# Antibody substitutions against a bacterial DUF6883 domain-containing protein

The target, a bacterial DUF6883 domain-containing protein (residues unprefixed): MKLPKDAVISQDKLLRYLLLPREENDKARFLALAGYTLANWEVLEYDLRQLIAKREVSGVEASPFGTKYEVRGSLTGPNGKVLHVVTVWIKLEATGETRFVTLFPDREVAR

The starting antibody Fv (heavy chain H:, light chain L:, each numbered sequentially): VH: QITLKESGPTLVKPTQTLTLTCTFSGFSLAAPYVGVSWIRQPPGKALEWLASIASDGQKFYNPSLKSRLTVTKDTSKNQVVLTMTNMDPVDTATYYCARVGLIGFDYWGQGTLVTVSS VL: DIQMTQSPSSLSTSVGDRVTITCRASQDILDFLAWYQQKPGKAPKLLIYDVDILQSGVASRFSGSGSGTDFTFTISSLQPEDVATYFCQQEYGSTITFGQGTKLEIK

The two are predicted to dock like this:
Amino acid sequence: MKLPKDAVISQDKLLRYLLLPREENDKARFLALAGYTLANWEVLEYDLRQLIAKREVSGVEASPFGTKYEVRGSLTGPNGKVLHVVTVWIKLEATGETRFVTLFPDREVAR
Amino acid sequence: QITLKESGPTLVKPTQTLTLTCTFSGFSLAAPYVGVSWIRQPPGKALEWLASIASDGQKFYNPSLKSRLTVTKDTSKNQVVLTMTNMDPVDTATYYCARVGLIGFDYWGQGTLVTVSS
Amino acid sequence: DIQMTQSPSSLSTSVGDRVTITCRASQDILDFLAWYQQKPGKAPKLLIYDVDILQSGVASRFSGSGSGTDFTFTISSLQPEDVATYFCQQEYGSTITFGQGTKLEIK
């Protein structure tokens, strides 16, 4: 099973959450290892869409607010380095829209 | 414009079964993407989620209470029904129904106080 | 079960003061967090969802921040009508849990 290709990846999630440096839960530092930055944010958006286009859902959890999906895979960033990620998506109960929630390092690949 | 209203008994004896009904106004439960939950609050205490029913009819229950709870939906009557068996005085609480929002519950009923005593 | 721990349990401060309330989750809940206001005898009112998004009609003095396990709710300038109990809610797993609440009063 694959997520829809038109799943929403909000610009706020890219610019304010994933790529904005933070003191805690700093996704930007992790993504920067592969060369993802605020300046090239469109590359990250494209690569996340390619990930869900190529990879099947690896986990499913239904909840009262929607169905959560995990999609595991690799991001080859602008500098050629590869990040192994778990991406989290939700199909919202209130709207039926599937949207990007977050990502984090795939611990099972790193072992 | 959207309202939810809880109805049912306000006094229940220990061991009896409580049946509560949530009636939607200003919106249809037959519409796509309408989820409903039941939440209770003992006097002066924290909110406790009980059960939810999704637009597709999938049901979710608080694991600590699952054996006592049943939630059902009647779209023709625009109602959701909660049944809770084997009531005990510790179950005395205000019972709310609420609509599932994006993240969180965006519309709540006014609540109904259910007292469990002999 | 994911436990939500709020602090402080109560707070008394002055009109115009900045108010900060924290919520800590017993495990990573990502961004699946909401904040509510509840006045005595009333149903809860959703203020903030998705950690930091204001519900329609909610005053801009309310804000939220955080992710993962540590979350903060802020009132930038306390008003008399803000006297209430405030609490967080998580919905990451297949279950839903609420914080015990923070009772906010004016000195």
């Amino acid at each position: 099973m694959k997520l829809p290709k038109d799943a929403v990846i909000s610009q706020d999630k890219l610019l304010r959450y994933l790529l904005l440096p933070r003191e805690e839960n700093d996704k930007a530092r992790f993504l920067a290892l592969a060369g993802y930055t605020l300046a090239n944010w469109e590359v990250l958006e494209y690569d996340l869409r390619q990930l869900i286009a190529k990879r099947e859902v690896s986990g499913v959890e239904a909840s009262p607010f929607g169905t959560k999906y995990e999609v595991r895979g690799s991001l080859t960033g602008p500098n050629g380095k590869v990040l192994h990620v778990v991406t989290v998506w939700i199909k919202l109960e209130a709207t039926g829209e599937t949207r990007f929630v977050t990502l984090f390092p795939d611990r099972e690949v790193a072992r | 414009q959207i309202t939810l209203k809880e109805s049912g008994p306000t006094l229940v004896k220990p061991t009896q079964t409580l049946t509560l009904t949530c009636t939607f106004s200003g919106f249809s439960l037959a519409a796509p993407y309408v989820g409903v939950s039941w939440i209770r609050q003992p006097p002066g205490k924290a909110l406790e989620w009980l059960a939810s029913i999704a637009s597709d009819g999938q049901k979710f229950y608080n694991p600590s209470l699952k054996s006592r709870l049943t939630v059902t939906k009647d779209t023709s009557k625009n109602q959701v029904v909660l049944t809770m068996t084997n009531m005990d005085p510790v179950d005395t609480a205000t019972y709310y129904c609420a609509r599932v929002g994006l993240i969180g519950f965006d519309y709540w009923g006014q609540g109904t106080l259910v007292t469990v005593s002999s | 079960d994911i436990q939500m721990t709020q602090s402080p349990s109560s707070l008394s401060t002055s009109v115009g003061d900045r108010v900060t309330i924290t919520c800590r989750a017993s495990q990573d809940i990502l961004d699946f967090l909401a904040w509510y206001q509840q006045k005595p005898g009333k149903a809860p009112k959703l203020l903030i969802y998705d950690v930091d998004i204001l519900q329609s009609g909610v005053a801009s003095r309310f804000s939220g921040s955080g992710s993962g396990t540590d979350f903060t709710f802020t009132i930038s300038s306390l008003q008399p009508e803000d006297v209430a109990t405030y609490f967080c809610q998580q919905e990451y797993g297949s279950t839903i849990t609420f914080g015990q609440g923070t009772k906010l009063e004016i000195k």

The structures and binding effects described here, however plausible, were computed rather than measured.

1. For the H:L102->D + L:I96->F mutant, predicted binding was far worse, and the start remained the running best. H:L102 had grazed target F65, L92, A94 and T95, while L:I96 had packed against P64 and F65. The mutant could not be placed reliably. Phenylalanine may have crowded that pair, but neither substitution was tested alone.

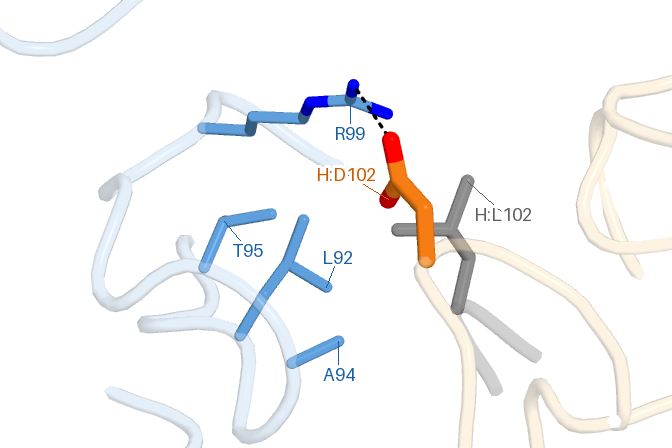
H:L102->D beside target L92, A94, T95 and R99, with the old side chain gray, the new one orange and target residues blue. In every panel, a dashed line is a polar contact in that particular model; a bond that most other predictions lack is treated as absent in the text.

2. With H:I103->L + L:Y92->V, predicted affinity rose, and both substitutions were carried forward. H:I103 had only brushed F65 and R99, whereas leucine, which branches farther from the backbone, packed against target F65 and L92. L:V92 lacked the tyrosine's backbone hydrogen bond to K68. Elsewhere, the light chain gained packing on Y17 and F65 but lost contacts with T102 and K13. Better hydrophobic fit plausibly helped, though the credit belonged to the pair.

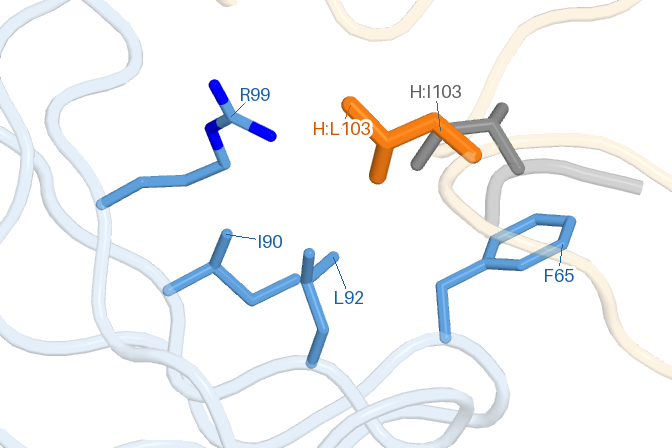
H:I103->L with target F65, I90, L92 and R99.

3. Carrying H:F60->A + H:V100->Y, the binder formed a far weaker modelled interaction than the running best. H:F60 had covered A62, S63 and P64, and H:V100 had rested against F65 and E93. No dependable complex emerged. Alanine presumably removed useful surface, while tyrosine may have overfilled a valine-sized space.

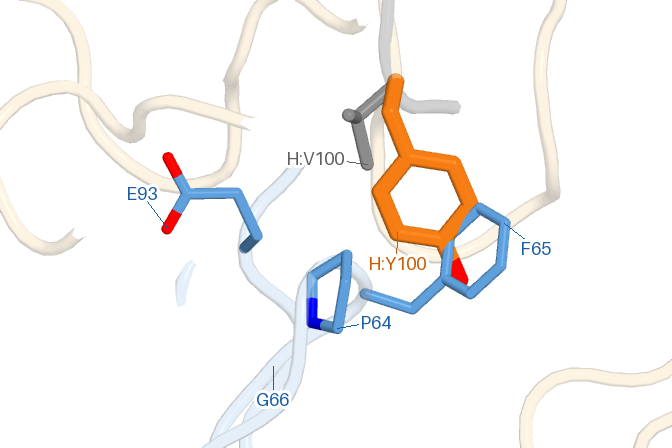
H:V100->Y, overlaid on the earlier design's pose, with target P64, F65, G66 and E93.

4. For H:Q58->K, the binding prediction was rough parity with the running best, which was retained. Lysine packed against A62, which glutamine had scarcely reached. Backbone hydrogen bonds formed from L:E91 and L:V92 to K68, but some packing on F65 and Y17 disappeared, so gains and losses may have cancelled.

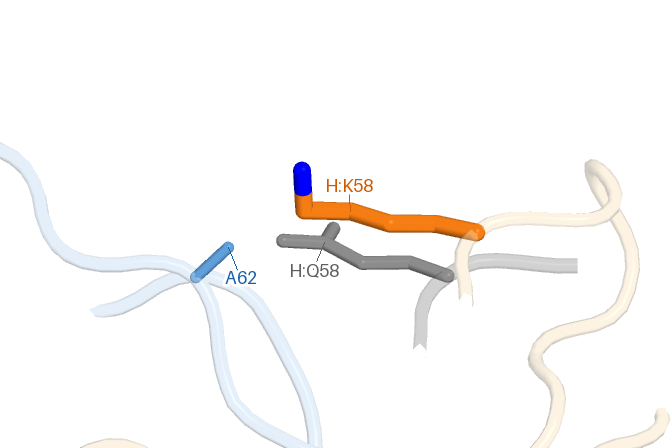
H:Q58->K next to target A62.

5. The H:F60->W + H:G101->D mutant was predicted to bind far worse and was dropped. H:F60 had lain along A62, S63 and P64, with H:G101 just touching F65 and A94. The new arrangement was too uncertain to read. Tryptophan may have been too bulky, or the loop may have needed glycine's small size and backbone freedom.

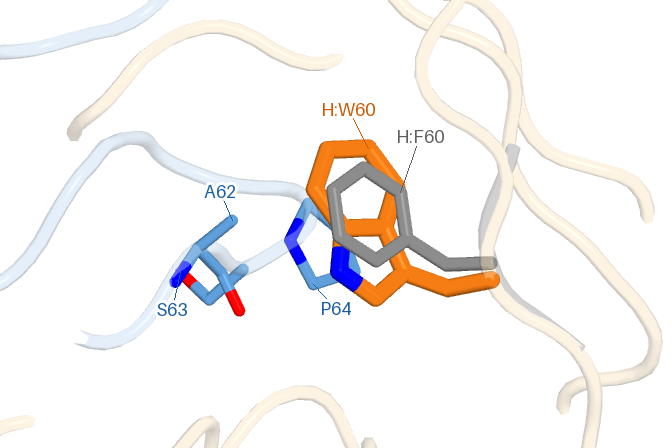
H:F60->W, overlaid on the earlier design's pose, with target A62, S63 and P64.

6. With H:F105->I + L:F32->E, computed affinity fell steeply, leaving the running best unchanged. H:F105 had packed against F65, and L:F32 against K68 and V101. Although glutamate might in principle pair with K68, no trustworthy structure supported that idea. Removing two aromatic rings from the interface probably cost more than any added charge could repay.

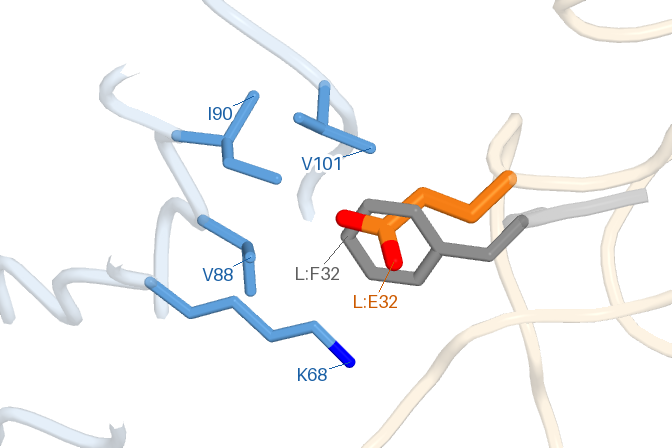
L:F32->E, overlaid on the earlier design's pose, with target K68, V88, I90 and V101.

7. Carrying H:V34->Y, the binder made a weaker predicted interaction than the running best, and the substitution was set aside. Valine had hardly touched E93, whereas tyrosine packed against A94, and L:E91 gained a backbone hydrogen bond to K68. However, H:Y33 lost its packing on G96, H:W49 on P64 and H:V100 on E93. The larger ring apparently made its contact at its neighbours' expense.

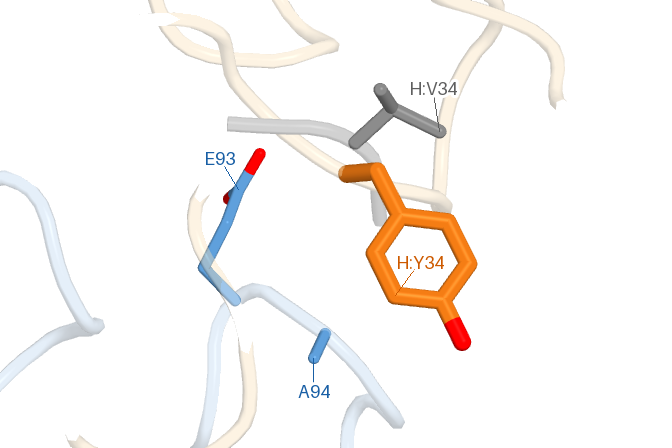
H:V34->Y beside target E93 and A94.

8. For H:L102->E + L:E91->S, the computed result was a gain in binding over the running best, and both substitutions were kept. Where leucine had made glancing contacts, H:E102 packed against target L92 and T95 and formed a salt bridge with R99. L:S91 retained packing on F65 but gave up the glutamate's salt bridge with K68 and its hydrogen bonds to S63 and the F65 backbone. L:S94 also lost packing on S63. Pairing with R99 may have outweighed these losses, though neither substitution was isolated. The shorter aspartate in mutant 1 may have lacked the reach, or been undone by its accompanying substitution.

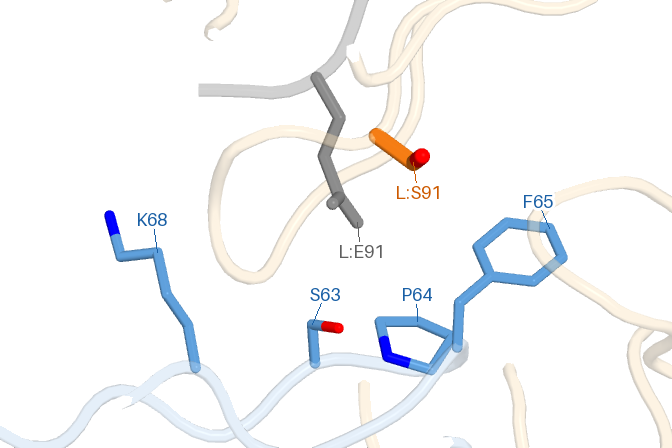
L:E91->S with target S63, P64, F65 and K68.

9. The H:Y33->R mutant was predicted to bind about as well as the running best, so tyrosine stayed. Arginine preserved the packing on A94, T95 and G96 and added E93, without forming a salt bridge. Either large side chain seemed able to cover this target loop.

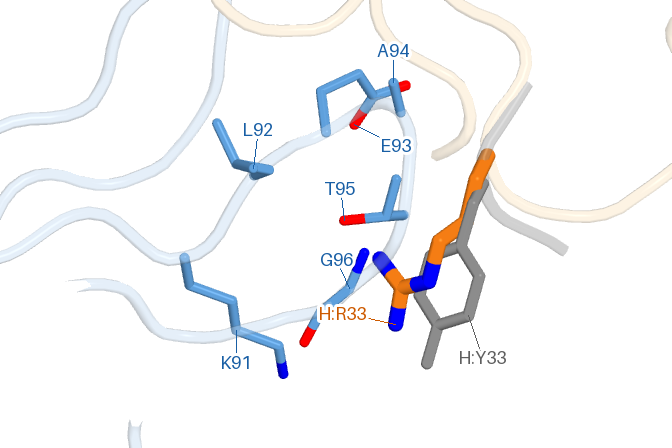
H:Y33->R along target K91, L92, E93, A94, T95 and G96.

10. With H:G35->E + H:S55->G, expected affinity dropped sharply, and neither substitution was kept. Both original residues had made backbone hydrogen bonds to E93, with a further bond from the serine side chain. The mutant had no well-defined placement. It probably suffered from losing that hydroxyl, from bringing a bulky negative group toward E93, or from both.

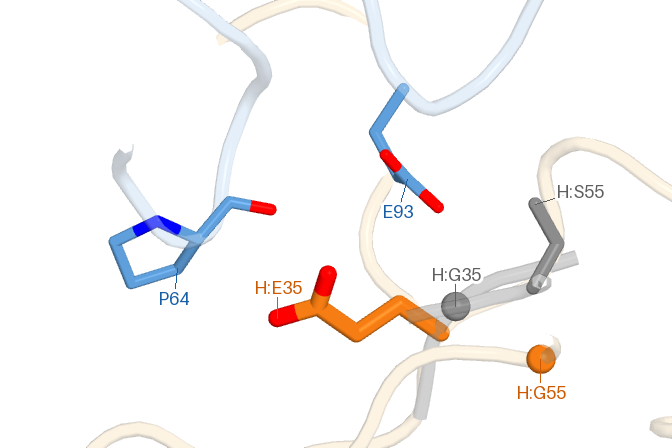
H:G35->E + H:S55->G near target P64 and E93.

11. Carrying L:D31->S, the binder formed a stronger predicted interaction and became the running best. The aspartate's salt bridge with K13, present again in the preceding best design, gave way to a serine hydrogen bond, while packing on Y17 persisted. A neutral hydroxyl costs less to strip of water than a carboxylate, which may explain why it better suited a position against an aromatic ring.

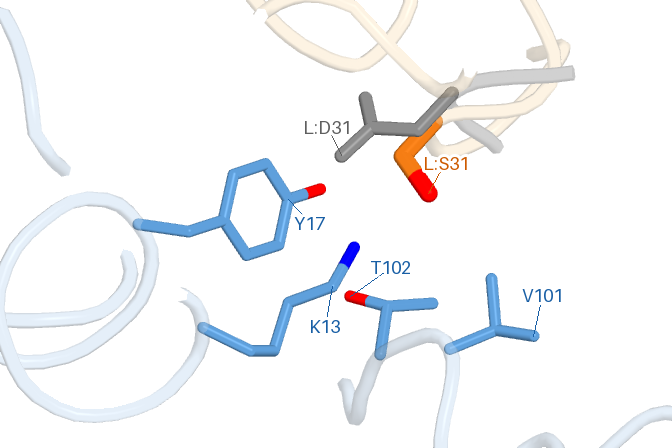
L:D31->S with target K13, Y17, V101 and T102.

12. For H:V34->K + H:G101->V, the prediction was a large loss of binding relative to the running best, which stood. H:V34 had lightly touched E93, and H:G101 had skimmed F65 and A94. No reliable complex was available to explain the loss. Together with mutants 5 and 7, it suggested that these positions had little room for larger side chains.

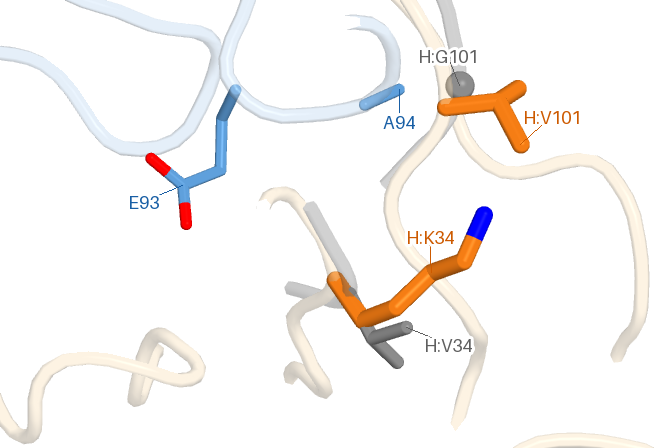
H:V34->K + H:G101->V near target E93 and A94.

13. For the L:L30->I mutant, modelled binding was far worse, so leucine was retained. Leucine had packed against V88, T102 and F104, but isoleucine kept only T102, and both L:S31 and L:S67 lost their packing on Y17. The two side chains are isomers, so shape was the likely cause: branching nearer the backbone apparently left much of this hydrophobic patch uncovered.

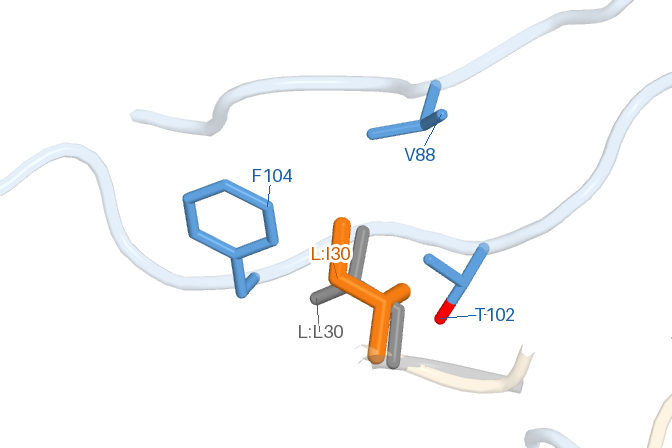
L:L30->I with target V88, T102 and F104.

14. With L:S94->A, predicted affinity stayed about where it was, and the substitution was not adopted. Serine and alanine alike merely skirted E61, A62, S63 and P64, suggesting that the hydroxyl contributed little in this design.

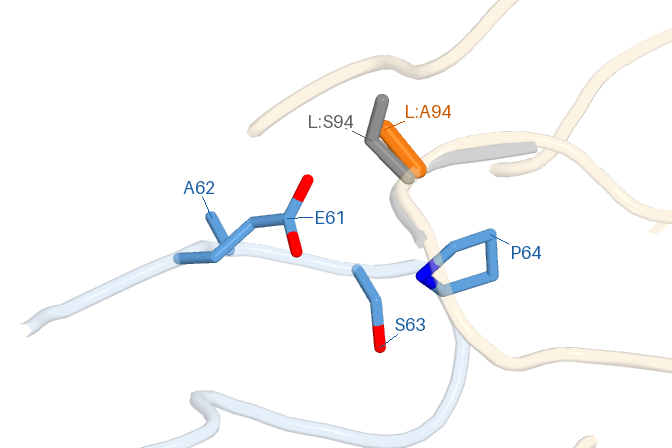
L:S94->A beside target E61, A62, S63 and P64.

15. Carrying H:V100->P, the binder formed a computed interaction that roughly matched the running best without replacing it. Proline kept valine's packing on F65 but not on E93. L:Q89 gained contact with F65, while H:L103 lost its packing on target L92 and L:S67 on Y17. A compact nonpolar residue against F65 seemed sufficient here.

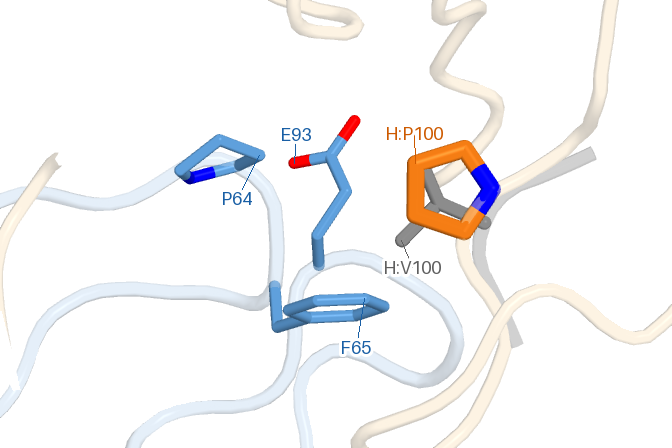
H:V100->P with target P64, F65 and E93.

The best design overall was mutant 11, which carried H:L102->E + H:I103->L + L:D31->S + L:E91->S + L:Y92->V. It was predicted to bind far better than the start, through a confidently modelled interface.

Its sequence: VH: QITLKESGPTLVKPTQTLTLTCTFSGFSLAAPYVGVSWIRQPPGKALEWLASIASDGQKFYNPSLKSRLTVTKDTSKNQVVLTMTNMDPVDTATYYCARVGELGFDYWGQGTLVTVSS VL: DIQMTQSPSSLSTSVGDRVTITCRASQDILSFLAWYQQKPGKAPKLLIYDVDILQSGVASRFSGSGSGTDFTFTISSLQPEDVATYFCQQSVGSTITFGQGTKLEIK

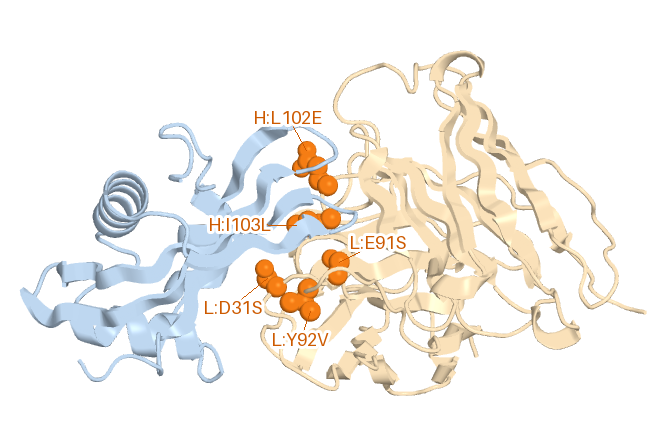
The whole final complex, with the target pale blue, the binder pale orange and side chains that differ from the start as orange spheres.

The predictions favored a binder that surrounded target P64 and F65 with nonpolar side chains: aromatic H:W49, H:F60 and H:F105, aliphatic H:L103 and L:I96, and a compact valine or proline at H:100. Along the neighbouring target loop, they favored H:G35 and H:S55 hydrogen bonding to E93, a large side chain at H:33, and H:E102 reaching R99. On the light chain, the preferred design placed L:L30 and L:F32 over the patch around V88, set neutral L:S31 against K13 and Y17, and held K68 through backbone hydrogen bonds from L:S91, L:V92 and L:G93.

The clearest things to avoid were isoleucine at L:30 and tyrosine at H:34, each tested alone. Paired substitutions argued, less directly, against replacing the interface phenylalanines, enlarging H:G35 or H:G101, and putting aromatic rings at H:100 or L:96. Overall, predicted binding seemed to depend more on how well a side chain fitted its surroundings than on whether it added a contact or a charge.